# A nanobody against a YbaB/EbfC family protein

The target is a YbaB/EbfC family nucleoid-associated protein from Bacteroidota.

Target sequence: MLNKLMGNLGPMKEVMDNTKKKLGAISVKGEAERGLVIVYANGNRRITEININQKLMDDGDKEAIEELVQIAINKALEHADSVNEMEMASAARNMIPGMF

Starting nanobody, numbered sequentially like the target and not by an antibody scheme: QVQLAESGGGLVQPGGSLRLSCSASGGTDSIKLMGWYRQAPGKQRELVASILMSDETGTNYADSVKGRFTISRDNVEKRVYLEMNNLKPEDTAVYYCNAFANLENYWGQGTQVTVSS

Folding the sequences together gives this model.
């Protein structure tokens, strides 16, 4: 097992690098308050955009805005985690044929 | 074991619409993501759209289908849908339903979508 995996280090690195690139191109979102706050993340769990509707900025108070942003972030990260796990499982299956 | 059944493929003209449906059975409470992939002749399988089972607003789309395709779900019946509008010849492919559960990917048998004038 270990010797087989070490003999495949070059192809394994290439697959993992390609998977990280693919994950970086996947955009997921989390929403709070019917879209007044929308947070985008990529499949590598990086937040890429926070969009707060101007009406919320004008009418909301600091604590409400902070709470809604936290909710949207956690939803976006949940989505990013799921996509990351899905893609990593697919990539692992392709790296070691017959092990799955 | 999650089992997936697809329906709704067919032949349509450019600009037309189709609705794909996928029902899941067997251990469906463990499903975290469902979605659709497609594979055109001579090309690799690619993600079309995915949706979280915990939050129906948690959607993801390939750039090539944004604004034209909509994924949705019915948690009560454990079913996901792909509404495909303004179809183009490049959308021609076999479309596969996918579910991710317990660190495993599960696949349907595929349904053919052909967009041709």
């Amino acid at each position: 097992m270990l010797n087989k995996l070490m003999g495949n280090l070059g192809p394994m690195k290439e697959v993992m690098d390609n998977t990280k690139k693919k994950l970086g191109a996947i955009s997921v979102k989390g929403e709070a308050e019917r879209g007044l706050v929308i947070v985008y993340a990529n499949g590598n769990r990086r937040i890429t955009e926070i969009n707060i509707n101007q009406k919320l900025m004008d009418d909301g108070d600091k604590e409400a805005i902070e709470e809604l942003v936290q909710i949207a972030i956690n939803k976006a990260l949940e989505h990013a985690d799921s996509v990351n796990e899905m893609e990593m499982a697919s990539a692992a299956r392709n790296m070691i044929p017959g092990m799955f | 074991q999650v089992q997936l059944a697809e329906s709704g493929g067919g032949l349509v003209q450019p600009g037309g619409s189709l609705r794909l449906s996928c029902s899941a059975s067997g251990g469906t409470d463990s499903i975290k993501l469902m979605g659709w992939y497609r594979q055109a002749p001579g090309k690799q399988r690619e993600l079309v759209a995915s949706i979280l089972m915990s939050d129906e607003t948690g959607t993801n789309y390939a750039d090539s289908v944004k604004g034209r395709f909509t994924i949705s779900r019915d948690n009560v019946e454990k079913r996901v849908y792909l509404e495909m509008n303004n179809l183009k010849p490049e959308d021609t492919a076999v479309y596969y339903c996918n579910a991710f559960a317990n660190l495993e990917n599960y696949w349907g048998q595929g349904t053919q979508v052909t967009v041709s004038s």

Every structure and outcome here comes from computation, and none has been measured by experiment.

## CDR3 and CDR1

The binder's N105, in CDR3, hydrogen-bonds to the backbone of target M86. Is N105R a substitution we would regret ordering? Probably, since predicted binding gets worse. The variant has no reliably modelled position on the target, so we cannot inspect its contacts. Arginine may be too long to replace a short amide against the backbone. The starting design remains the running best.

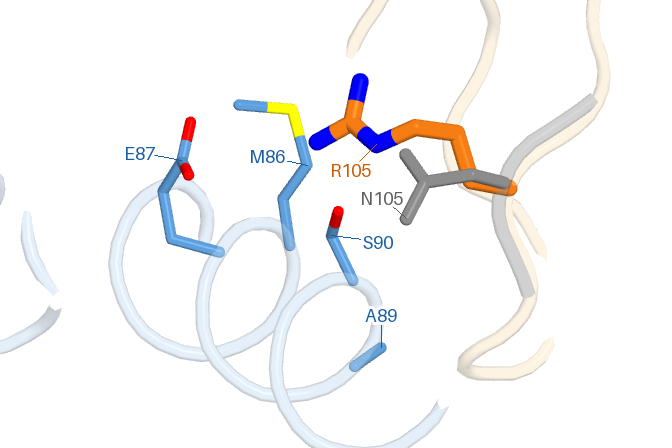
N105R laid onto the earlier pose near target M86, E87, A89 and S90, with the old side chain gray, the new one orange and the target blue. Dashes in these pictures mark polar contacts in a single prediction; the text counts only contacts that most of the models share.

Binder L33, in CDR1, rests against target S82, V83 and M86, while T57, in CDR2, lies against target E31. What do L33I and T57G together do to affinity? They are predicted to reduce it, and the docking becomes uncertain. Isoleucine branches closer to the backbone and glycine removes a side chain, so either could be responsible. Both are dropped.

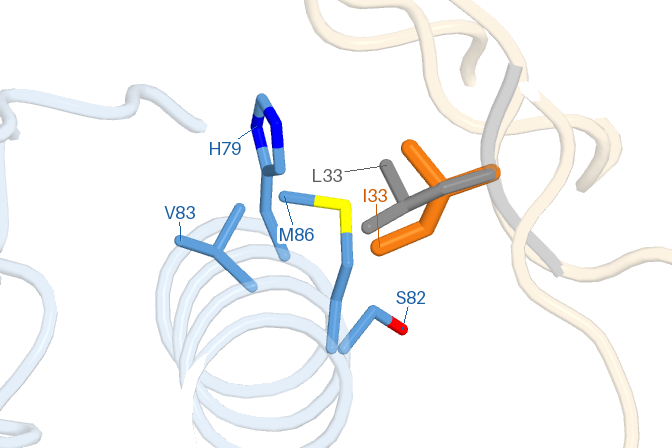
L33I laid onto the earlier pose, with target H79, S82, V83 and M86.

The ring of binder F100, in CDR3, lies across target E85 and M86. How would you summarise the consequence of F100S? Reduced binding is predicted, with no dependable placement on the target. A small, polar serine probably cannot cover the helix surface as the ring does. F100 stays.

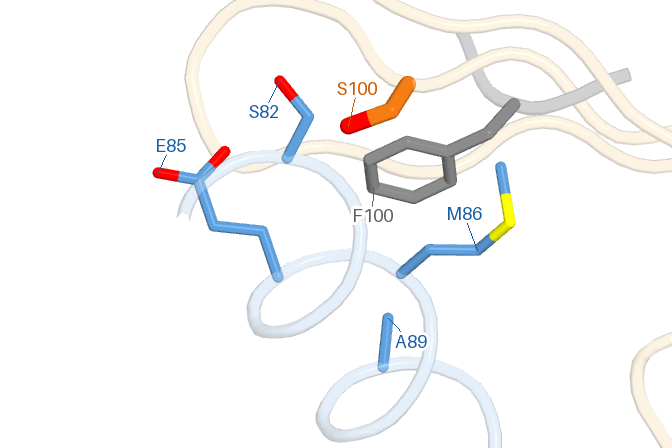
F100S with target S82, E85, M86 and A89.

Binder S30, in CDR1, has no lasting contact with the target. True or false: relative to the running best, S30G would favor binding? False; predicted binding is about the same. Glycine makes no steady contact either, which suggests that the position matters little to the interface. The substitution is not kept.

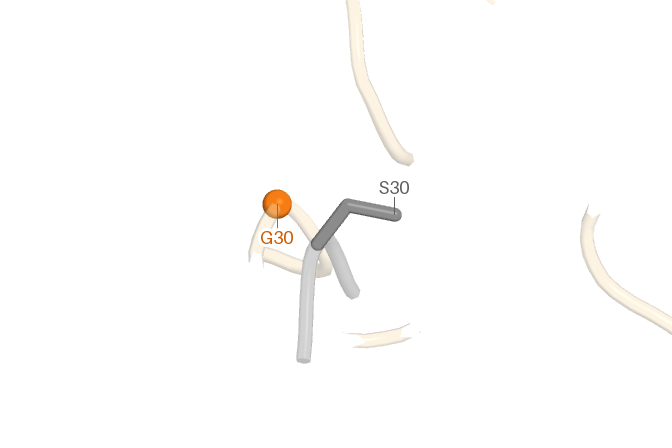
S30G, with no target residue near enough to draw.

## CDR2 and the other loops

Consider S54N with L103G. Binder S54, in CDR2, hydrogen-bonds to target E78, and L103, in CDR3, grazes target E85 and A89. Does the pair raise, lower or preserve binding? It raises predicted binding and becomes the running best.

N54 loses the hydrogen bond, G103 only brushes A89, and binder T57 leaves target E31. Elsewhere, binder K32 settles against target S82, and framework Y37 against target M86 and E87. Removing the leucine may let the binder sit closer to this helix, though neither substitution is tested alone.

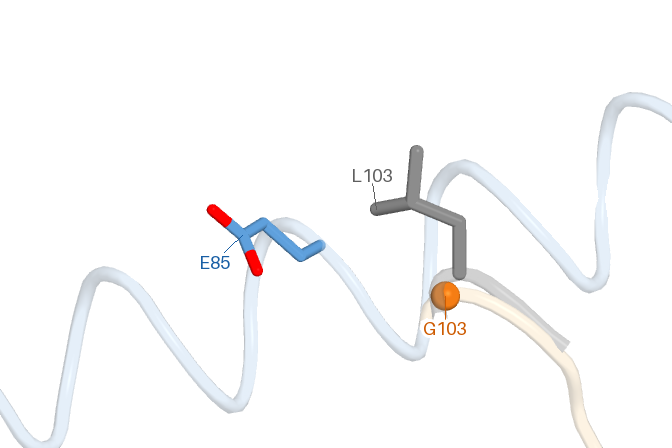
L103G beside target E85.

In CDR2, the binder's L52 leans on target H79, and the backbone of G58 hydrogen-bonds to the same histidine. With L52N and G58H, would the variant lose grip? No, its grip is predicted to tighten, and it becomes the running best.

N52 only skims H79, while H58 keeps the backbone bond and adds side-chain contact. In the framework, Q44 gains a hydrogen bond to target N18, and K66 meets target S27 and Y40. Binder L33 loses target V83, and binder N60 loses target I26. Such scattered changes suggest a small shift of the whole binder, which we cannot assign to either substitution from this variant.

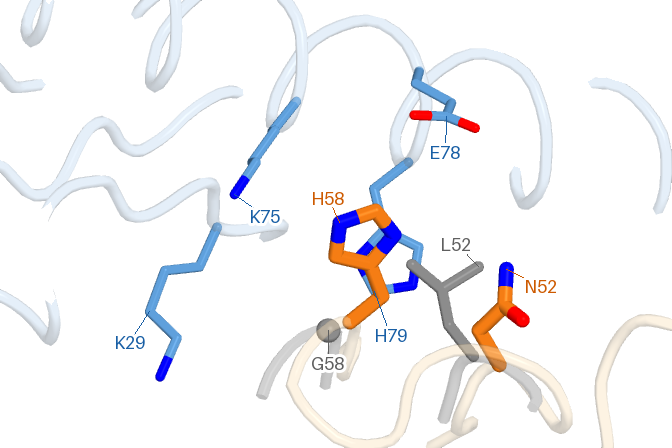
G58H and L52N with target K29, K75, E78 and H79.

Neither binder D29, in CDR1, nor N54 holds a steady contact with the target. Would we regret ordering D29S together with the reversal N54S? No, predicted binding improves, and both are carried forward. Neither serine makes a lasting contact, and the earlier bond to target E78 does not return. The contacts do not explain this gain.

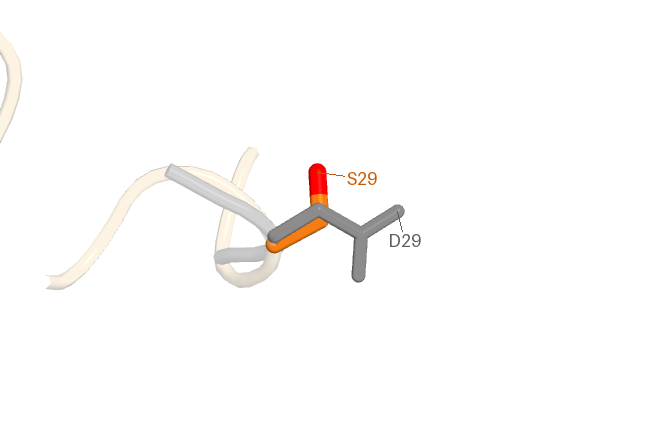
D29S, with no target residue within drawing range.

Binder L33 now touches target S82 and M86. A basic question: what does L33M do to affinity? It raises predicted affinity, giving a new running best. M33 holds on to M86 alone, and framework L47 loses its own contact with that target residue. The gain therefore does not come from added contacts. Perhaps a flexible, unbranched side chain fits the helix more comfortably.

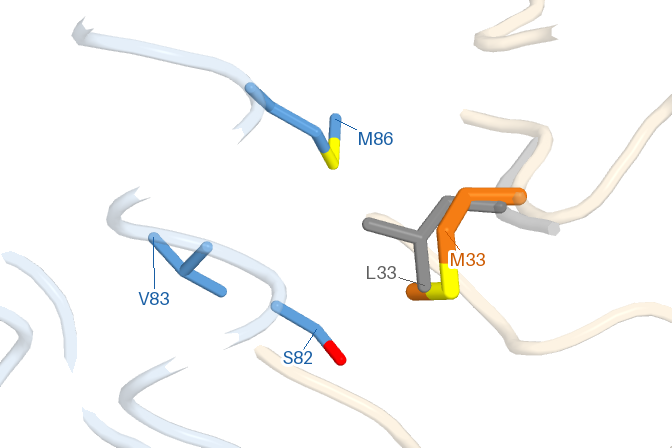
L33M with target S82, V83 and M86.

Binder H58 sits against target H79. In a phrase, what follows from restoring glycine with H58G? Enhanced binding is predicted, and the variant becomes the running best.

G58 only grazes target K29 and H79, and binder Q44 loses some contact with target K22. However, binder N52 now rests on H79, M33 reaches target S82, and L47 regains target M86. The histidine at 58 may have been holding its neighbors away. This also hints that the earlier paired gain owed more to L52N than to G58H.

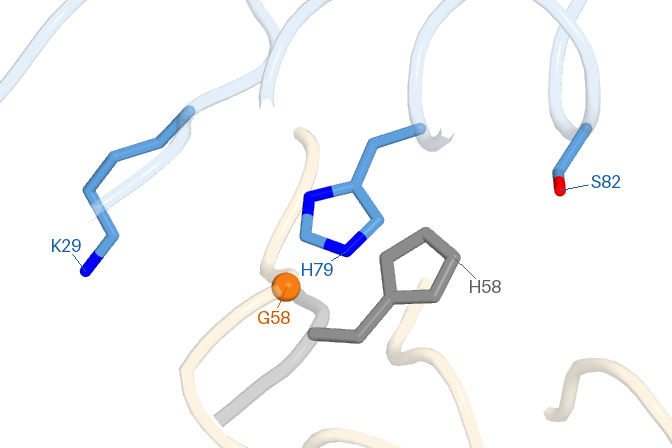
H58G with target K29, H79 and S82.

## Contacts along the target's strands and helix

Binder T59, in CDR2, lightly touches target strand residues S27, V28 and K29, while N98, in CDR3, brushes target M86. True or false: T59I with N98S would favor binding? False; the prediction is far worse, and neither is kept.

I59 grazes only K29, and S98 has no steady contact. Binder N52 loses target H79, T57 loses target E31, and D55 comes close to target E78, placing two negative charges together. CDR2 appears to be displaced, though either substitution could be the cause.

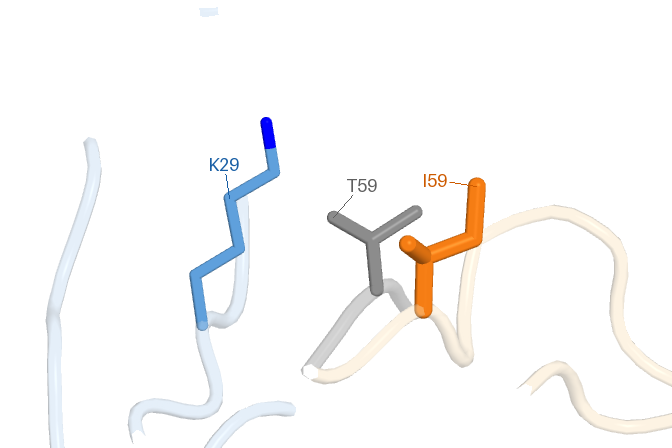
T59I beside target K29.

Binder F100 now covers target E85, M86 and A89, and N105 still bonds to the M86 backbone. Do F100W and N105Y together raise, lower or preserve binding? They lower predicted binding sharply, leaving no trustworthy arrangement of the complex. Two enlarged side chains may crowd the same stretch of helix, but their effects cannot be separated. Both are discarded.

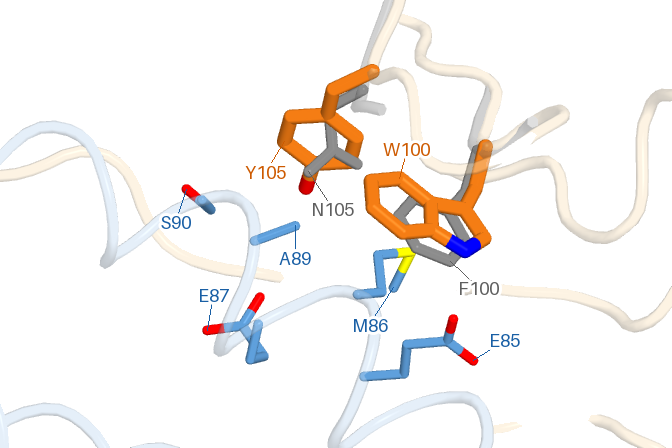
N105Y and F100W laid onto the earlier pose, with target E85, M86, E87, A89 and S90.

Binder N52 rests on target H79. If the N52H variant were made, would it lose grip? No, its predicted grip stays about the same. H52 also lies against H79, and binder K32 gains a hydrogen bond to target S82 without a clear benefit. The site seems to accept either polar side chain, and the running best keeps N52.

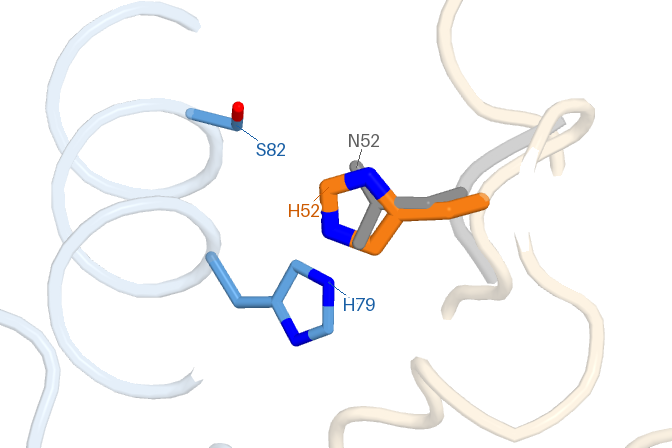
N52H with target H79 and S82.

Binder T57 lies against target E31, and G58 skims target K29 and H79. Is the combination of T57I and G58Y one we would regret? Very probably, as predicted binding gets much worse, and it is set aside.

I57 loses E31, while Y58 presses on H79. Binder Q44 regains contact with target K22, but N52, M33 and L47 lose the contacts they gained when glycine returned. That mirror image points to bulk at 58, although T57I may contribute.

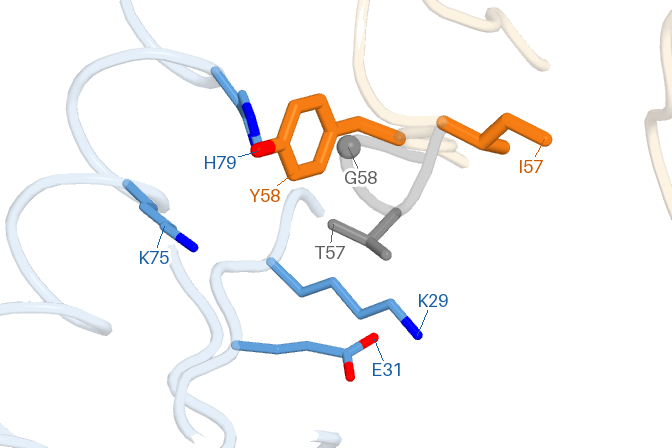
G58Y and T57I with target K29, E31, K75 and H79.

Binder G58, with its light touch on target K29 and H79, now changes alone. What does G58V do to affinity? It greatly reduces predicted affinity, and the binder's placement becomes unreliable. Valine may not fit the space, or the loop may need a backbone shape that glycine adopts more easily. G58 stays.

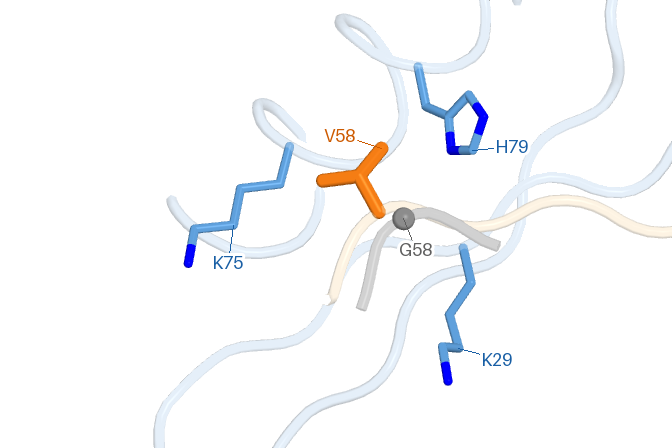
G58V with target K29, K75 and H79.

## The surface around target M86

Return to binder F100, over target E85, M86 and A89, and N105, bonded to the M86 backbone. How would you sum up F100P with N105D? Greatly reduced binding is predicted, with no convincing docked structure. Proline removes the aromatic ring and constrains the loop, while aspartate lacks the amide that can donate a hydrogen bond. Either could matter, and neither is kept.

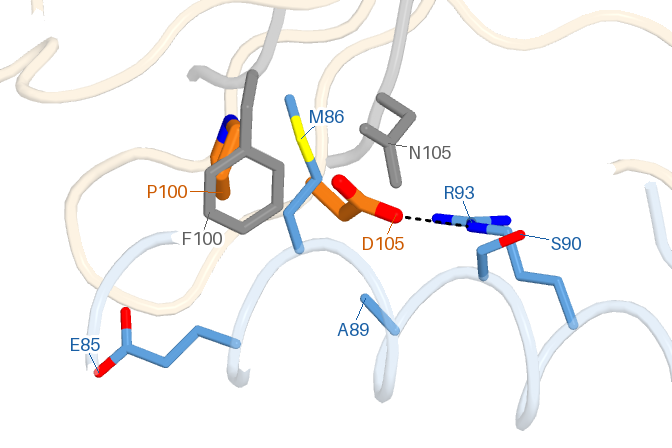
F100P and N105D with target E85, M86, A89, S90 and R93.

Binder S50, in CDR2, just reaches target V83 and M86, and N105 holds the M86 backbone. True or false: S50K with N105H would favor binding? False; the pair is predicted to disfavor it strongly, and no settled complex emerges. Lysine brings length and charge to a nonpolar patch, and histidine changes the hydrogen-bonding geometry. We cannot divide the blame, and both are dropped.

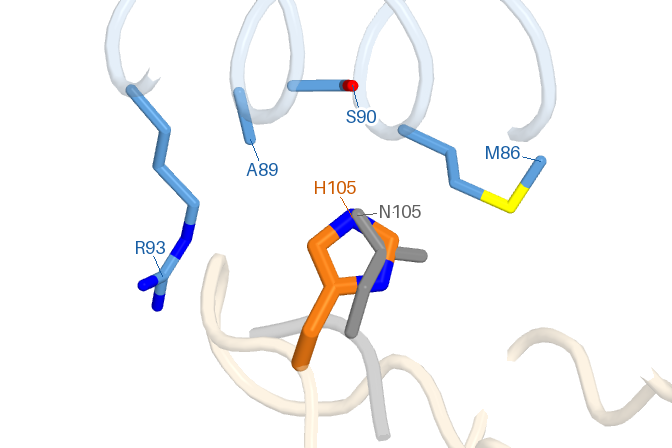
N105H with target M86, A89, S90 and R93.

Consider N105Q, which lengthens by one carbon the binder's amide side chain that bonds to the backbone of target M86. Does it raise, lower or preserve binding? It lowers predicted binding, so N105 stays. Q105 keeps the hydrogen bond and even adds contact with M86, so lost contacts do not account for the result. The longer chain may be harder to hold in the required position.

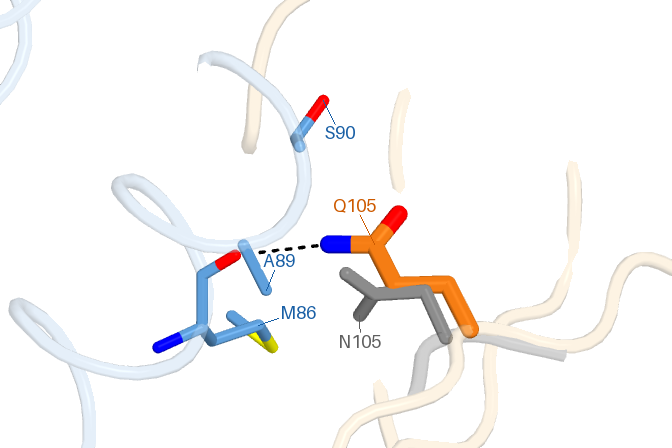
N105Q with target M86, A89 and S90.

Binder G58 brushes target K29 and H79, and F100 spans target E85, M86 and A89. Would a variant with G58P and F100W lose grip? Yes, its predicted grip loosens greatly, and where it sits is uncertain. Proline could distort CDR2, and tryptophan could overfill the site on the helix. F100W is never tested alone, so its share is unknown. Neither is carried forward.

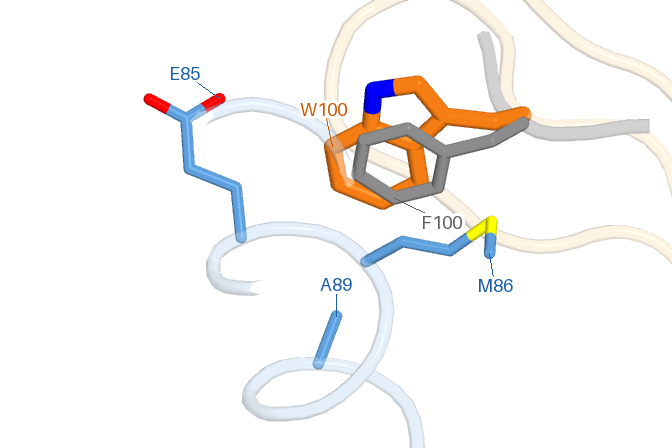
F100W with target E85, M86 and A89.

## What the target wants from a binder

The best design overall is the one reached with H58G. It differs from the start by D29S, L33M, L52N and L103G, its predicted binding is far better, and its interface is modelled with confidence.

Its sequence: QVQLAESGGGLVQPGGSLRLSCSASGGTSSIKMMGWYRQAPGKQRELVASINMSDETGTNYADSVKGRFTISRDNVEKRVYLEMNNLKPEDTAVYYCNAFANGENYWGQGTQVTVSS

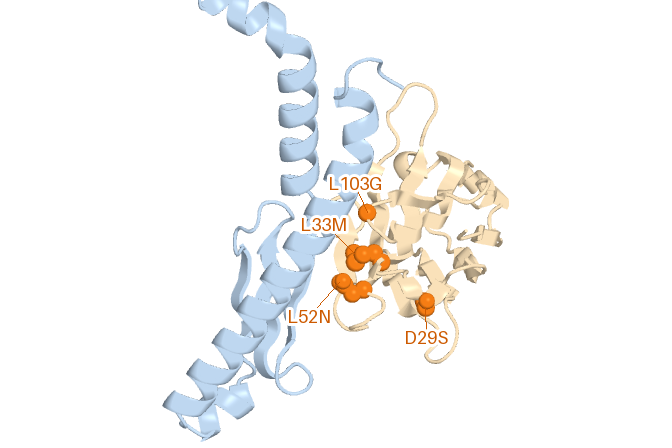
The final complex, with the target pale blue, the binder pale orange and the side chains that differ from the start as orange spheres.

The predictions favor nonpolar cover around target M86, supplied by binder M33, Y37, L47 and F100. Methionine does better than leucine at 33, and no variant replacing F100 matches its parent. Polar contacts border this patch: binder K32 forms a salt bridge with target E85, Y37 hydrogen-bonds to target E87, and N105 bonds to the M86 backbone. Asparagine is preferred at 105, where even glutamine falls short.

Near target H79, the predictions favor glycine at binder position 58 and accept asparagine or histidine at 52. Binder D55 hydrogen-bonds to H79, and T57 rests on target E31. The framework extends the modelled interface, with Q44 bonding to target N18 and K22, and N60, Y61, D63 and K66 lying along target A25, S27, V28, Y40 and V83. These framework positions are not varied, so their preferences remain untested.

The predictions argue against bulk at 58, a small polar residue at 100 and a longer side chain at 105. With less certainty, they also warn against bringing binder D55 close to target E78. Above all, they favor side chains that let their neighbors sit well, since an extra contact at one position does not ensure better predicted binding.